# Side-chain variation in a minibinder against a four-helix bundle protein

A surface that mixes hydrophobic and charged residues poses a chemical problem: a binder must cover the nonpolar patches while leaving the neighboring charges either solvated or paired. The site examined here, on a four-helix bundle protein from unclassified Verrucomicrobiota, was of this kind, with leucine, isoleucine and phenylalanine lying among acidic residues and arginines on helices and loops.

Target sequence: MREDAPVYGALEKTDSTSNAQRSTPNAQQASRPRFDLEDQLLEFSARIVRFVDALPNTRAANHLTGQLLRCGTSPYGNHGEVEAAESRKDFVHKLKICLKELKETRRWLRLACRSSIVSAPKTAAILNETEELIRIFFSSIRTADKNAR

The starting design was a 94-residue minibinder that faced the target with two helices.

Starting sequence: GDDDDGGPNSPTARRNARIIAKLRRIIAALYAVYRAIMAALDRAERRVRRRGGGGSPRARRLLARIDRAIRRAFAVDIVTKPQIKAQILDLREQ

A model of the two together, with the target as the first chain:
């Protein structure tokens, strides 16, 4: 059985992000547009993994690594559960879980930067993408929660 | 709906099932168009970057137009799809 392992074809589905609509400088490096939100969450999760892999091996950074791996990759997994929702209330609830994890991810990224574990330039791209995902989930929740009240 | 009391074989359940099927077909069609648009915009972006490297004033304007089109198309996935999925779920609840 095969998976989408990075043989030759998988390289074309690289780490690109569509954050370009936020005028973020990092979004336009030879990147590919996202085809849907699920793809964007997968790529975001991968960028969280790479971000923490670059952290120093210190007690404080290892703590942040654990927190960021948990909350930063959770939106991808929880968004998969959105597809299995059984009611409007359940659908909105699962979207809110994704939003909550993204807001937590933002807090840990800000702490990493404020504590000087990572410089602001090295944090800017992933933090901007986190902000964009927060806005995306907020918009989807607003649309799904009430039909135009 | 008084004669449509919500049993699984009721007229309301059959009508709702037909509406849900139509809504699912609409999502599939929108998604197919959306994917085609995103692929075309991706190709256009690559062409602009290859020609001028993306740094000329003309290339920057073209890239900005492409970015706006991508944002507009992405609304299908983040606004329209959740709206229709929520509607489907309401219909399933009777």
């Amino acid at each position: 059985m095969r998976e989408d392992a990075p043989v030759y074809g998988a390289l074309e589905k690289t780490d690109s992000t569509s954050n370009a609509q936020r005028s973020t400088p990092n979004a336009q490096q030879a990147s590919r547009p996202r085809f849907d939100l699920e793809d964007q969450l997968l790529e975001f999760s991968a960028r969280i993994v790479r971000f923490v892999d670059a952290l120093p091996n210190t007690r404080a950074a290892n703590h942040l690594t654990g927190q960021l791996l948990r909350c930063g990759t959770s939106p991808y997994g929880n968004h998969g559960e959105v597809e299995a929702a059984e009611s409007r209330k359940d659908f909105v609830h699962k979207l809110k879980i994704c939003l909550k994890e993204l807001k937590e991810t933002r807090r840990w990224l800000r702490l990493a930067c404020r504590s000087s574990i990572v410089s602001a330039p090295k944090t800017a791209a992933i933090l901007n993408e986190t902000e964009e995902l927060i806005r995306i989930f907020f918009s989807s929740i607003r649309t799904a929660d009430k039909n135009a009240r | 709906g008084d004669d449509d009391d919500g049993g699984p074989n009721s007229p309301t359940a059959r009508r709702n099932a037909r509406i849900i099927a139509k809504l699912r077909r609409i999502i599939a069609a929108l998604y197919a168009v959306y994917r085609a648009i995103m692929a075309a915009l991706d190709r256009a972006e690559r062409r602009v970057r290859r020609r001028g490297g993306g740094g000329s004033p003309r290339a920057r304007r073209l890239l900005a137009r492409i970015d706006r089109a991508i944002r507009r198309a992405f609304a299908v996935d983040i606004v329209t799809k959740p709206q229709i999925k929520a509607q489907i779920l309401d219909l399933r609840e009777q």

All structures and binding outcomes described here came from a predictive model, and none was measured experimentally. Each step was made on the running best and compared with it.

Step 1. R14A/E45R/K81Y/L89W was computed to be unfavorable. On the binder's second helix, Leu89 had rested against target residues Ala85 to Arg88 and Phe91, and Lys81 had grazed target Glu83; the other two positions lacked steady contacts. Tryptophan may have been too bulky at position 89, but the variant could not be placed reliably.

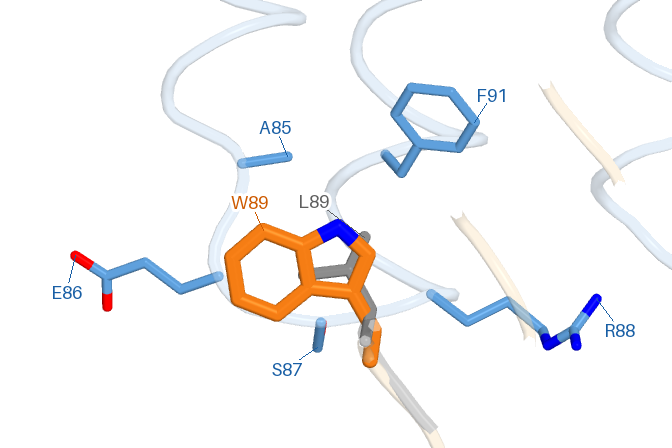
L89W is overlaid on the earlier pose, with the old side chain gray, the new one orange, and target Ala85 to Arg88 and Phe91 blue. The close-ups each come from a single predicted structure, whose polar contacts are dashed; the description keeps to bonds found in a majority of the models.

Step 2. With A86W/R92F, predicted binding was reduced. Binder Ala86 had fitted among target Arg88, Phe91 and Ala144, whereas binder Arg92 only brushed the adjacent loop. Crowding at position 86 was plausible, although no dependable pose emerged to show it.

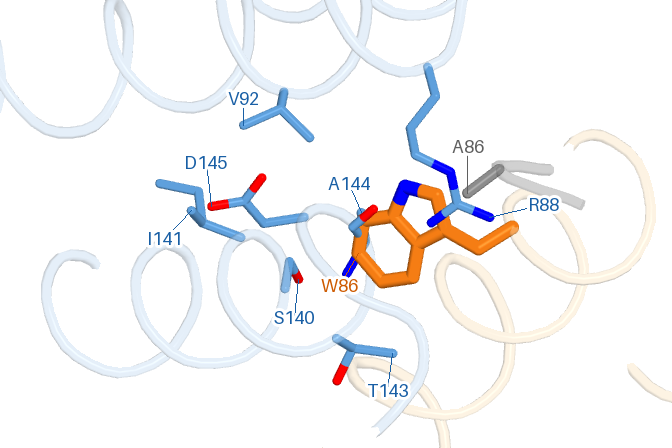
A86W is superimposed on the earlier pose near target Arg88, Ser140 and Ala144.

Step 3. F74W/D90Q made the design less likely to bind, by the model. Binder Phe74 had lain against target Asp36 and Ile136, and binder Asp90 had formed a salt bridge with target Arg88. Either the larger ring or the lost charge could have been responsible; the new geometry was uncertain.

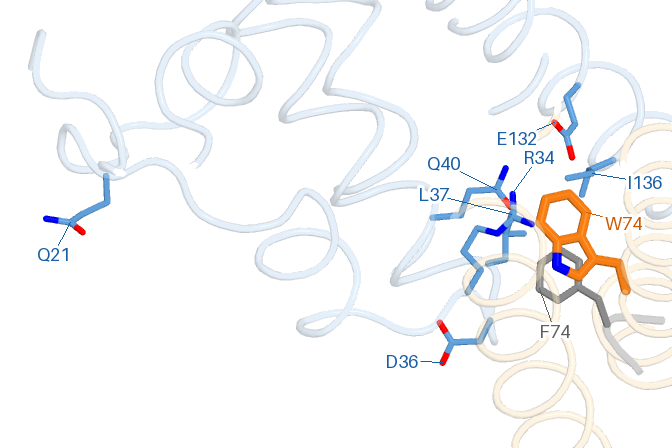
F74W is shown with target Asp36, Leu37, Gln40 and Ile136.

Step 4. Computed binding went down with R49Q/D67V. Neither binder residue, one on each helix, had touched the target consistently, and the variant had no reliable placement. The contacts did not explain the loss.

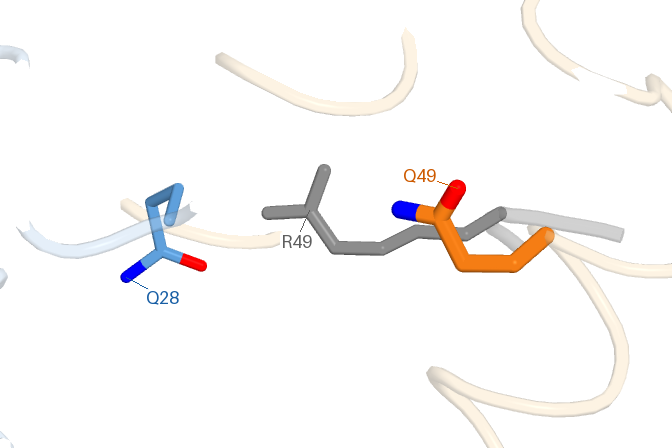
R49Q is overlaid on the earlier pose beside target Gln28.

Step 5. The single mutation R71M gave a predicted loss. Arg71, on the binder's second helix, had no steady partner, and the methionine variant's pose was uncertain. Arginine was thus preferred for a reason not evident in the starting contacts.

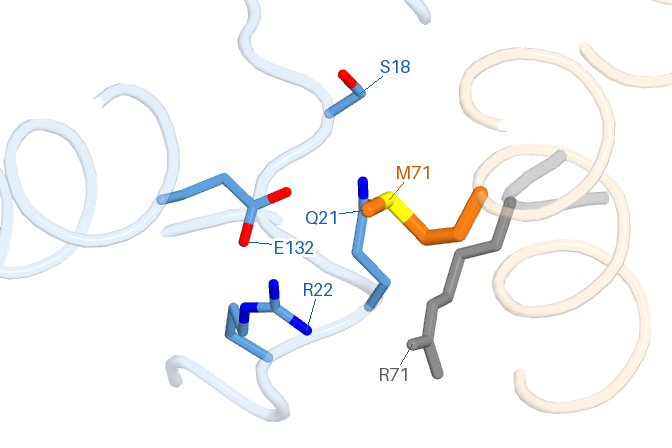
R71M is set on the earlier pose with target Gln21, Arg22 and Glu132.

Step 6. Y31K/D67T/K81R/L89N reduced predicted binding, so the starting design remained the running best. Binder Tyr31 had hydrogen-bonded to target Asp36, and binder Leu89 had covered target Phe91 and the nearby loop. Losing either contact might have mattered, but the model offered no trustworthy arrangement for comparison.

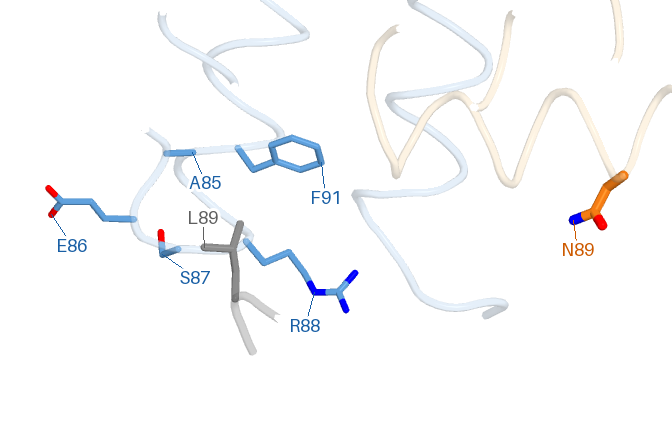
L89N is overlaid on the earlier pose against target Ala85 to Arg88 and Phe91.

Step 7. A75R/E93N produced a large predicted gain and became the running best. Binder Glu93 had leaned on target Ser87, whereas Asn93 hydrogen-bonded to the backbone of target Glu86, a suitable role for an amide beside a loop. Binder Arg75 only grazed target Val7 and Tyr8, where alanine had made no steady contact. The binder also shifted, bringing its Arg71 onto target Tyr8 and its Val79 onto target Thr143. Neither mutation could be credited alone.

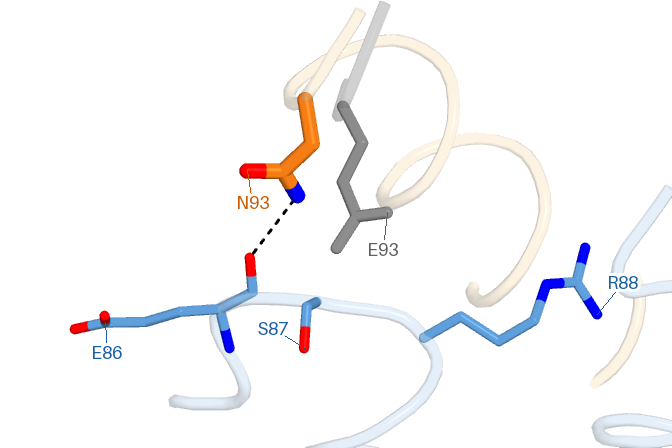
E93N is shown beside target Glu86, Ser87 and Arg88.

Step 8. P82F improved predicted binding and was carried forward. Binder Pro82 had touched target Phe91 and Ser140; phenylalanine kept both and also reached target Leu37 and Leu95. The gain probably reflected fuller coverage of this hydrophobic patch, relief from a proline within the second helix, or both. As the pose adjusted, binder Arg71 moved from target Tyr8 to Glu132.

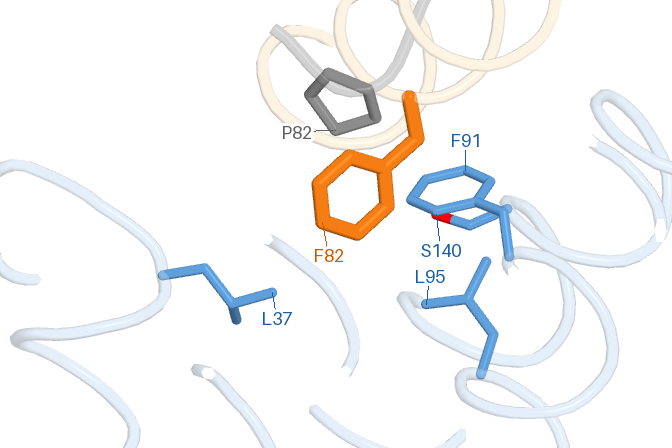
P82F appears among target Leu37, Phe91, Leu95 and Ser140.

Step 9. Y31D/A86I/L89M/D90Q was computed to be strongly unfavorable. Binder Gln90 still lay against target Arg88 but lacked the salt bridge, and binder Ile86 and Met89 both lost their predecessors' contact with that arginine. Binder position 31 gave up only a glancing contact with target Phe35. Poorer engagement of target Arg88 was a likely contributor, although contacts elsewhere also disappeared.

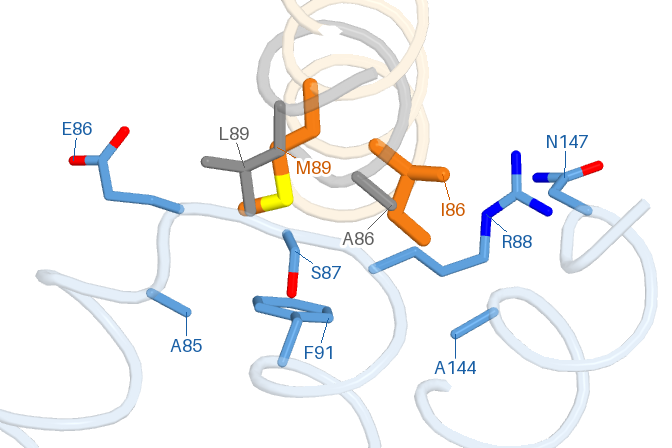
L89M and A86I are drawn with target Ala85 to Arg88, Phe91 and Ala144.

Step 10. Computed binding went up with D42E/E45W/D77Y/F82Y, which became the running best. Binder Tyr82 retained the phenylalanine's contacts, reached target Val82 and hydrogen-bonded to target His79 and Glu83. Binder Tyr77 packed against and hydrogen-bonded to target Asp36, which also gained a salt bridge from binder Lys81. Removing the binder's Asp77 may have made that acid easier to approach. On the first helix, positions 42 and 45 both surrendered salt bridges to target Arg32, with Trp45 lying against it instead. The gain belonged to the set as a whole.

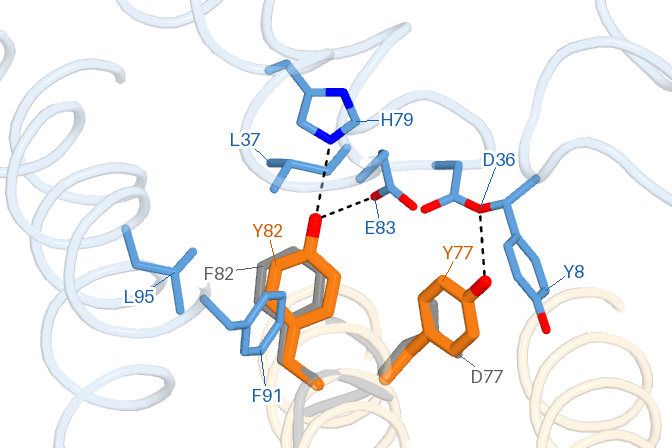
F82Y and D77Y are shown with target Asp36, Leu37, His79, Glu83 and Phe91.

Step 11. V79G/Y82I brought a predicted loss. Binder Val79 had covered target Ser139, Ser140 and Thr143, whereas glycine scarcely reached Ser140 and may also have destabilized the helix. Binder Ile82 kept part of the hydrophobic packing but lost target Leu37, Val82 and both hydrogen bonds.

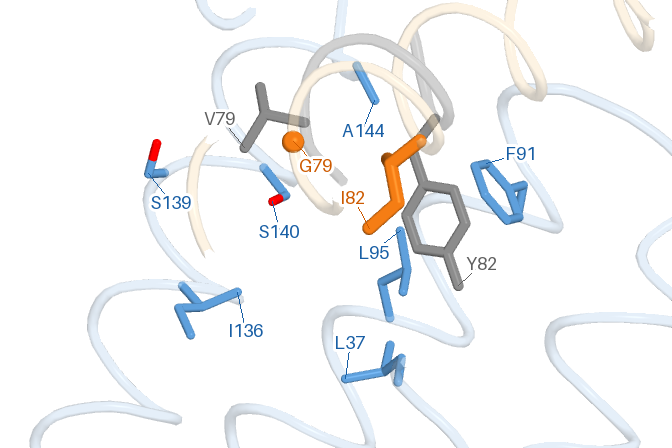
Y82I and V79G appear with target Phe91, Leu95, Ser139 and Ser140.

Step 12. I27V/A28G left predicted binding essentially unchanged and was not retained. These positions on the binder's first helix had no steady target contact before or after, consistent with their tolerance of smaller side chains.

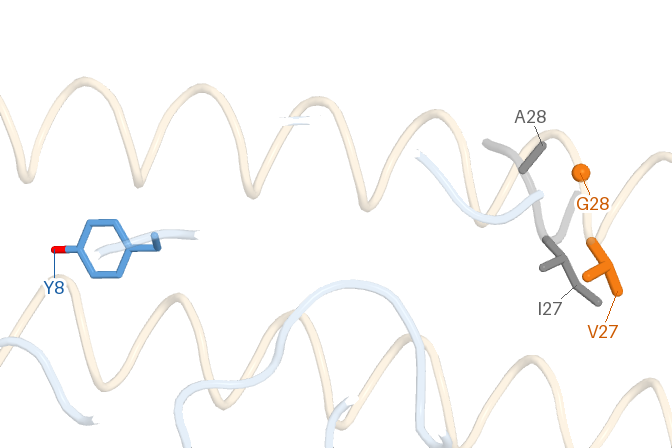
I27V and A28G are drawn with target Tyr8.

Step 13. After F74D/I78L/V79M/Y82F, the design was far less likely to bind, by the model. Binder Phe74 had spanned target Pro33, Asp36, Leu37, Gln40 and Ile136, and aspartate held none of these contacts. Binder Leu78 lost target Leu37, binder Met79 kept only target Ser139, and the hydrogen bonds from binder positions 77 and 82 disappeared. Replacing an aromatic ring with an acid near target Asp36 was plausibly costly, though it was not tested alone.

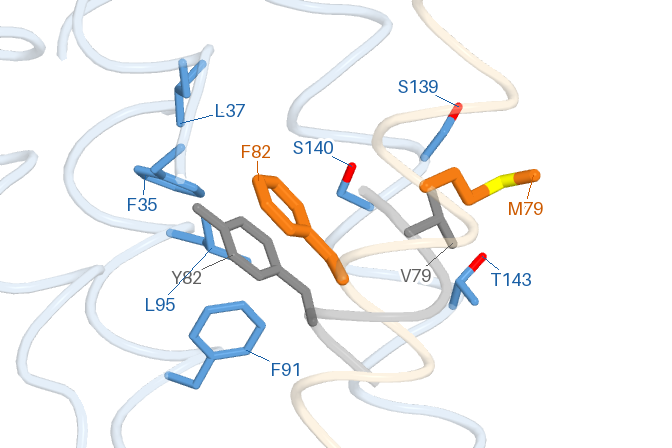
Y82F and V79M are shown among target Leu37, Phe91, Leu95, Ser139 and Thr143.

Step 14. A28Y/N93R was computed to be roughly neutral, and the running best stood. Binder position 28 still had no steady partner, while Arg93 traded the hydrogen bond to the target's Glu86 backbone for packing on its Ser87. That bond therefore appeared replaceable.

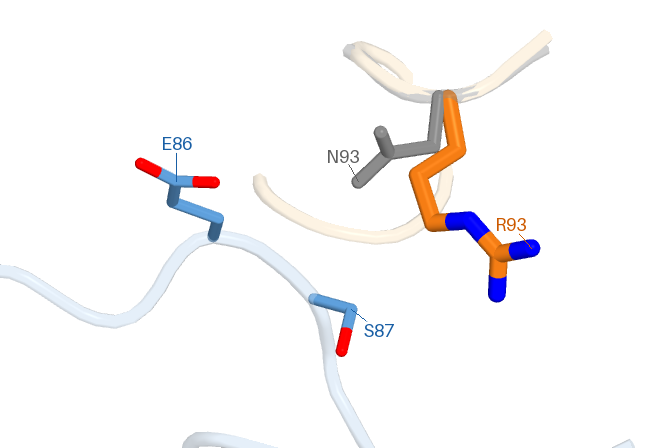
N93R is shown beside target Glu86 and Ser87.

Step 15. Computed binding held about level with Y82V/L89H, which was not adopted. Valine at binder position 82 touched only target Phe91 and Ser140, and binder His89 kept all the leucine's contacts except target Glu86. Binder Lys85 settled onto target Phe91. Unless these changes compensated, the tyrosine's hydrogen bonds were dispensable, which suggested that Gly79 contributed to the loss in step 11.

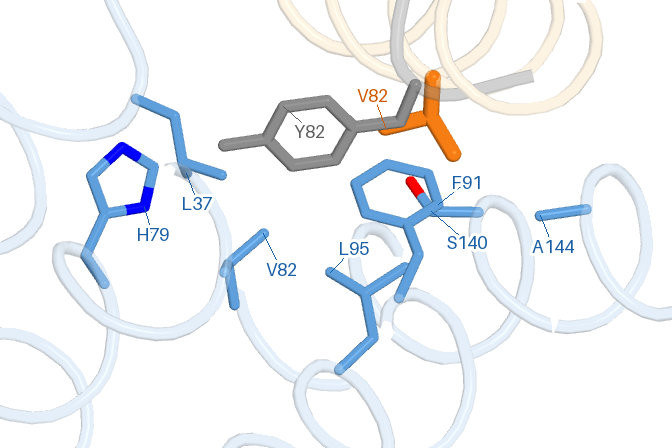
Y82V appears with target Leu37, His79, Phe91, Leu95 and Ser140.

Step 16. R35F/V79L/K81L/Q83S sharply reduced predicted binding. Binder Leu81 could not keep the salt bridge to target Asp36, and binder Tyr77 lost its hold on the same residue. Binder Leu79 and Ser83 largely withdrew from target Thr143, while binder position 35 still touched target Phe35. The loss may have arisen around target Asp36, Thr143 or both.

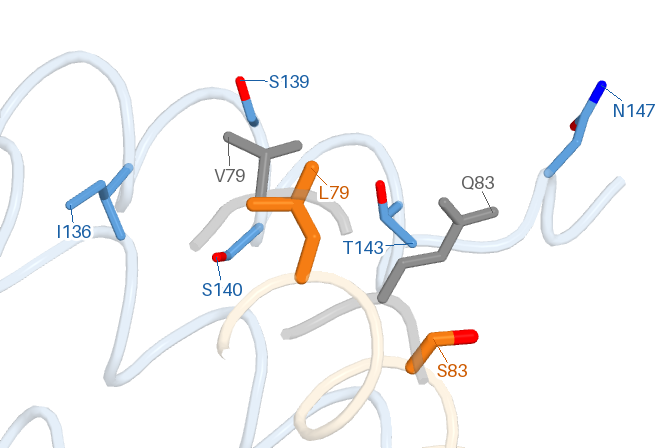
V79L and Q83S are drawn with target Ser139, Ser140, Thr143 and Asn147.

Step 17. D67P made no appreciable difference to computed binding and was not kept. Binder Asp67 had only brushed target Arg32, and proline made no steady contact. Although proline often disrupts helices, it seemed tolerated at this peripheral position.

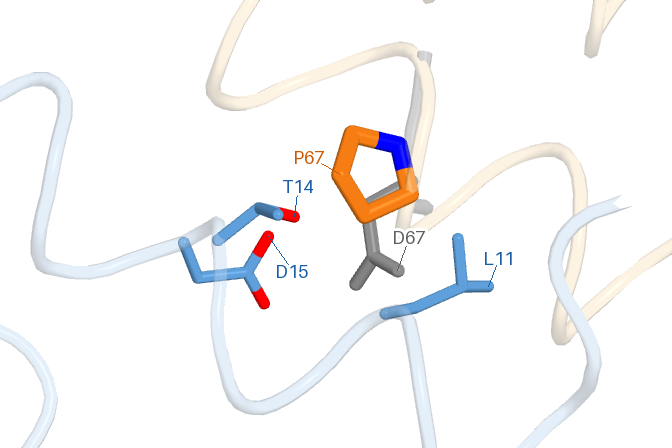
D67P is shown near target Leu11, Thr14 and Asp15, with the old binder overlaid on the new pose.

The best design overall was that of step 10. It differed from the start by D42E/E45W/A75R/D77Y/P82Y/E93N and had much better predicted binding, with a confidently modelled interface.

Final sequence: GDDDDGGPNSPTARRNARIIAKLRRIIAALYAVYRAIMAALERAWRRVRRRGGGGSPRARRLLARIDRAIRRAFRVYIVTKYQIKAQILDLRNQ

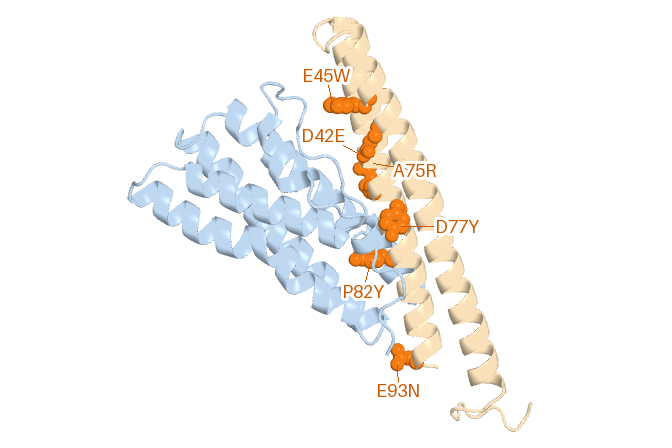
The whole final complex is shown with the target pale blue, the binder pale orange, and side chains that differ from the start as orange spheres.

The predictions favored an interface carried mainly by the binder's second helix, with a nonpolar center: Phe74 and Ile78 against target Leu37 and Ile136, Val79 against target Ser139, Ser140 and Thr143, and a small Ala86 beside target Phe91 and Ala144. Binder position 82 did better with phenylalanine than proline and ended as tyrosine, although valine was tolerated when histidine replaced Leu89.

Around this center, the favored design paired the target's charges. Binder Tyr77 and Lys81 met target Asp36, while binder Arg71, Arg75, Lys85 and Asp90 formed salt bridges with target Glu129, Glu132, Glu83 and Arg88, respectively. From the first helix, Tyr34, Arg35 and Trp45 engaged the target loop between Arg32 and Phe35.

The predictions argued against replacing binder Arg71 with methionine. Less directly, because these mutations came in combinations, they disfavored enlarging Ala86, replacing Phe74 or Val79, and removing the charge of Lys81 or Asp90. Binder positions 27, 28, 67 and 93 each accepted some variation with little computed effect.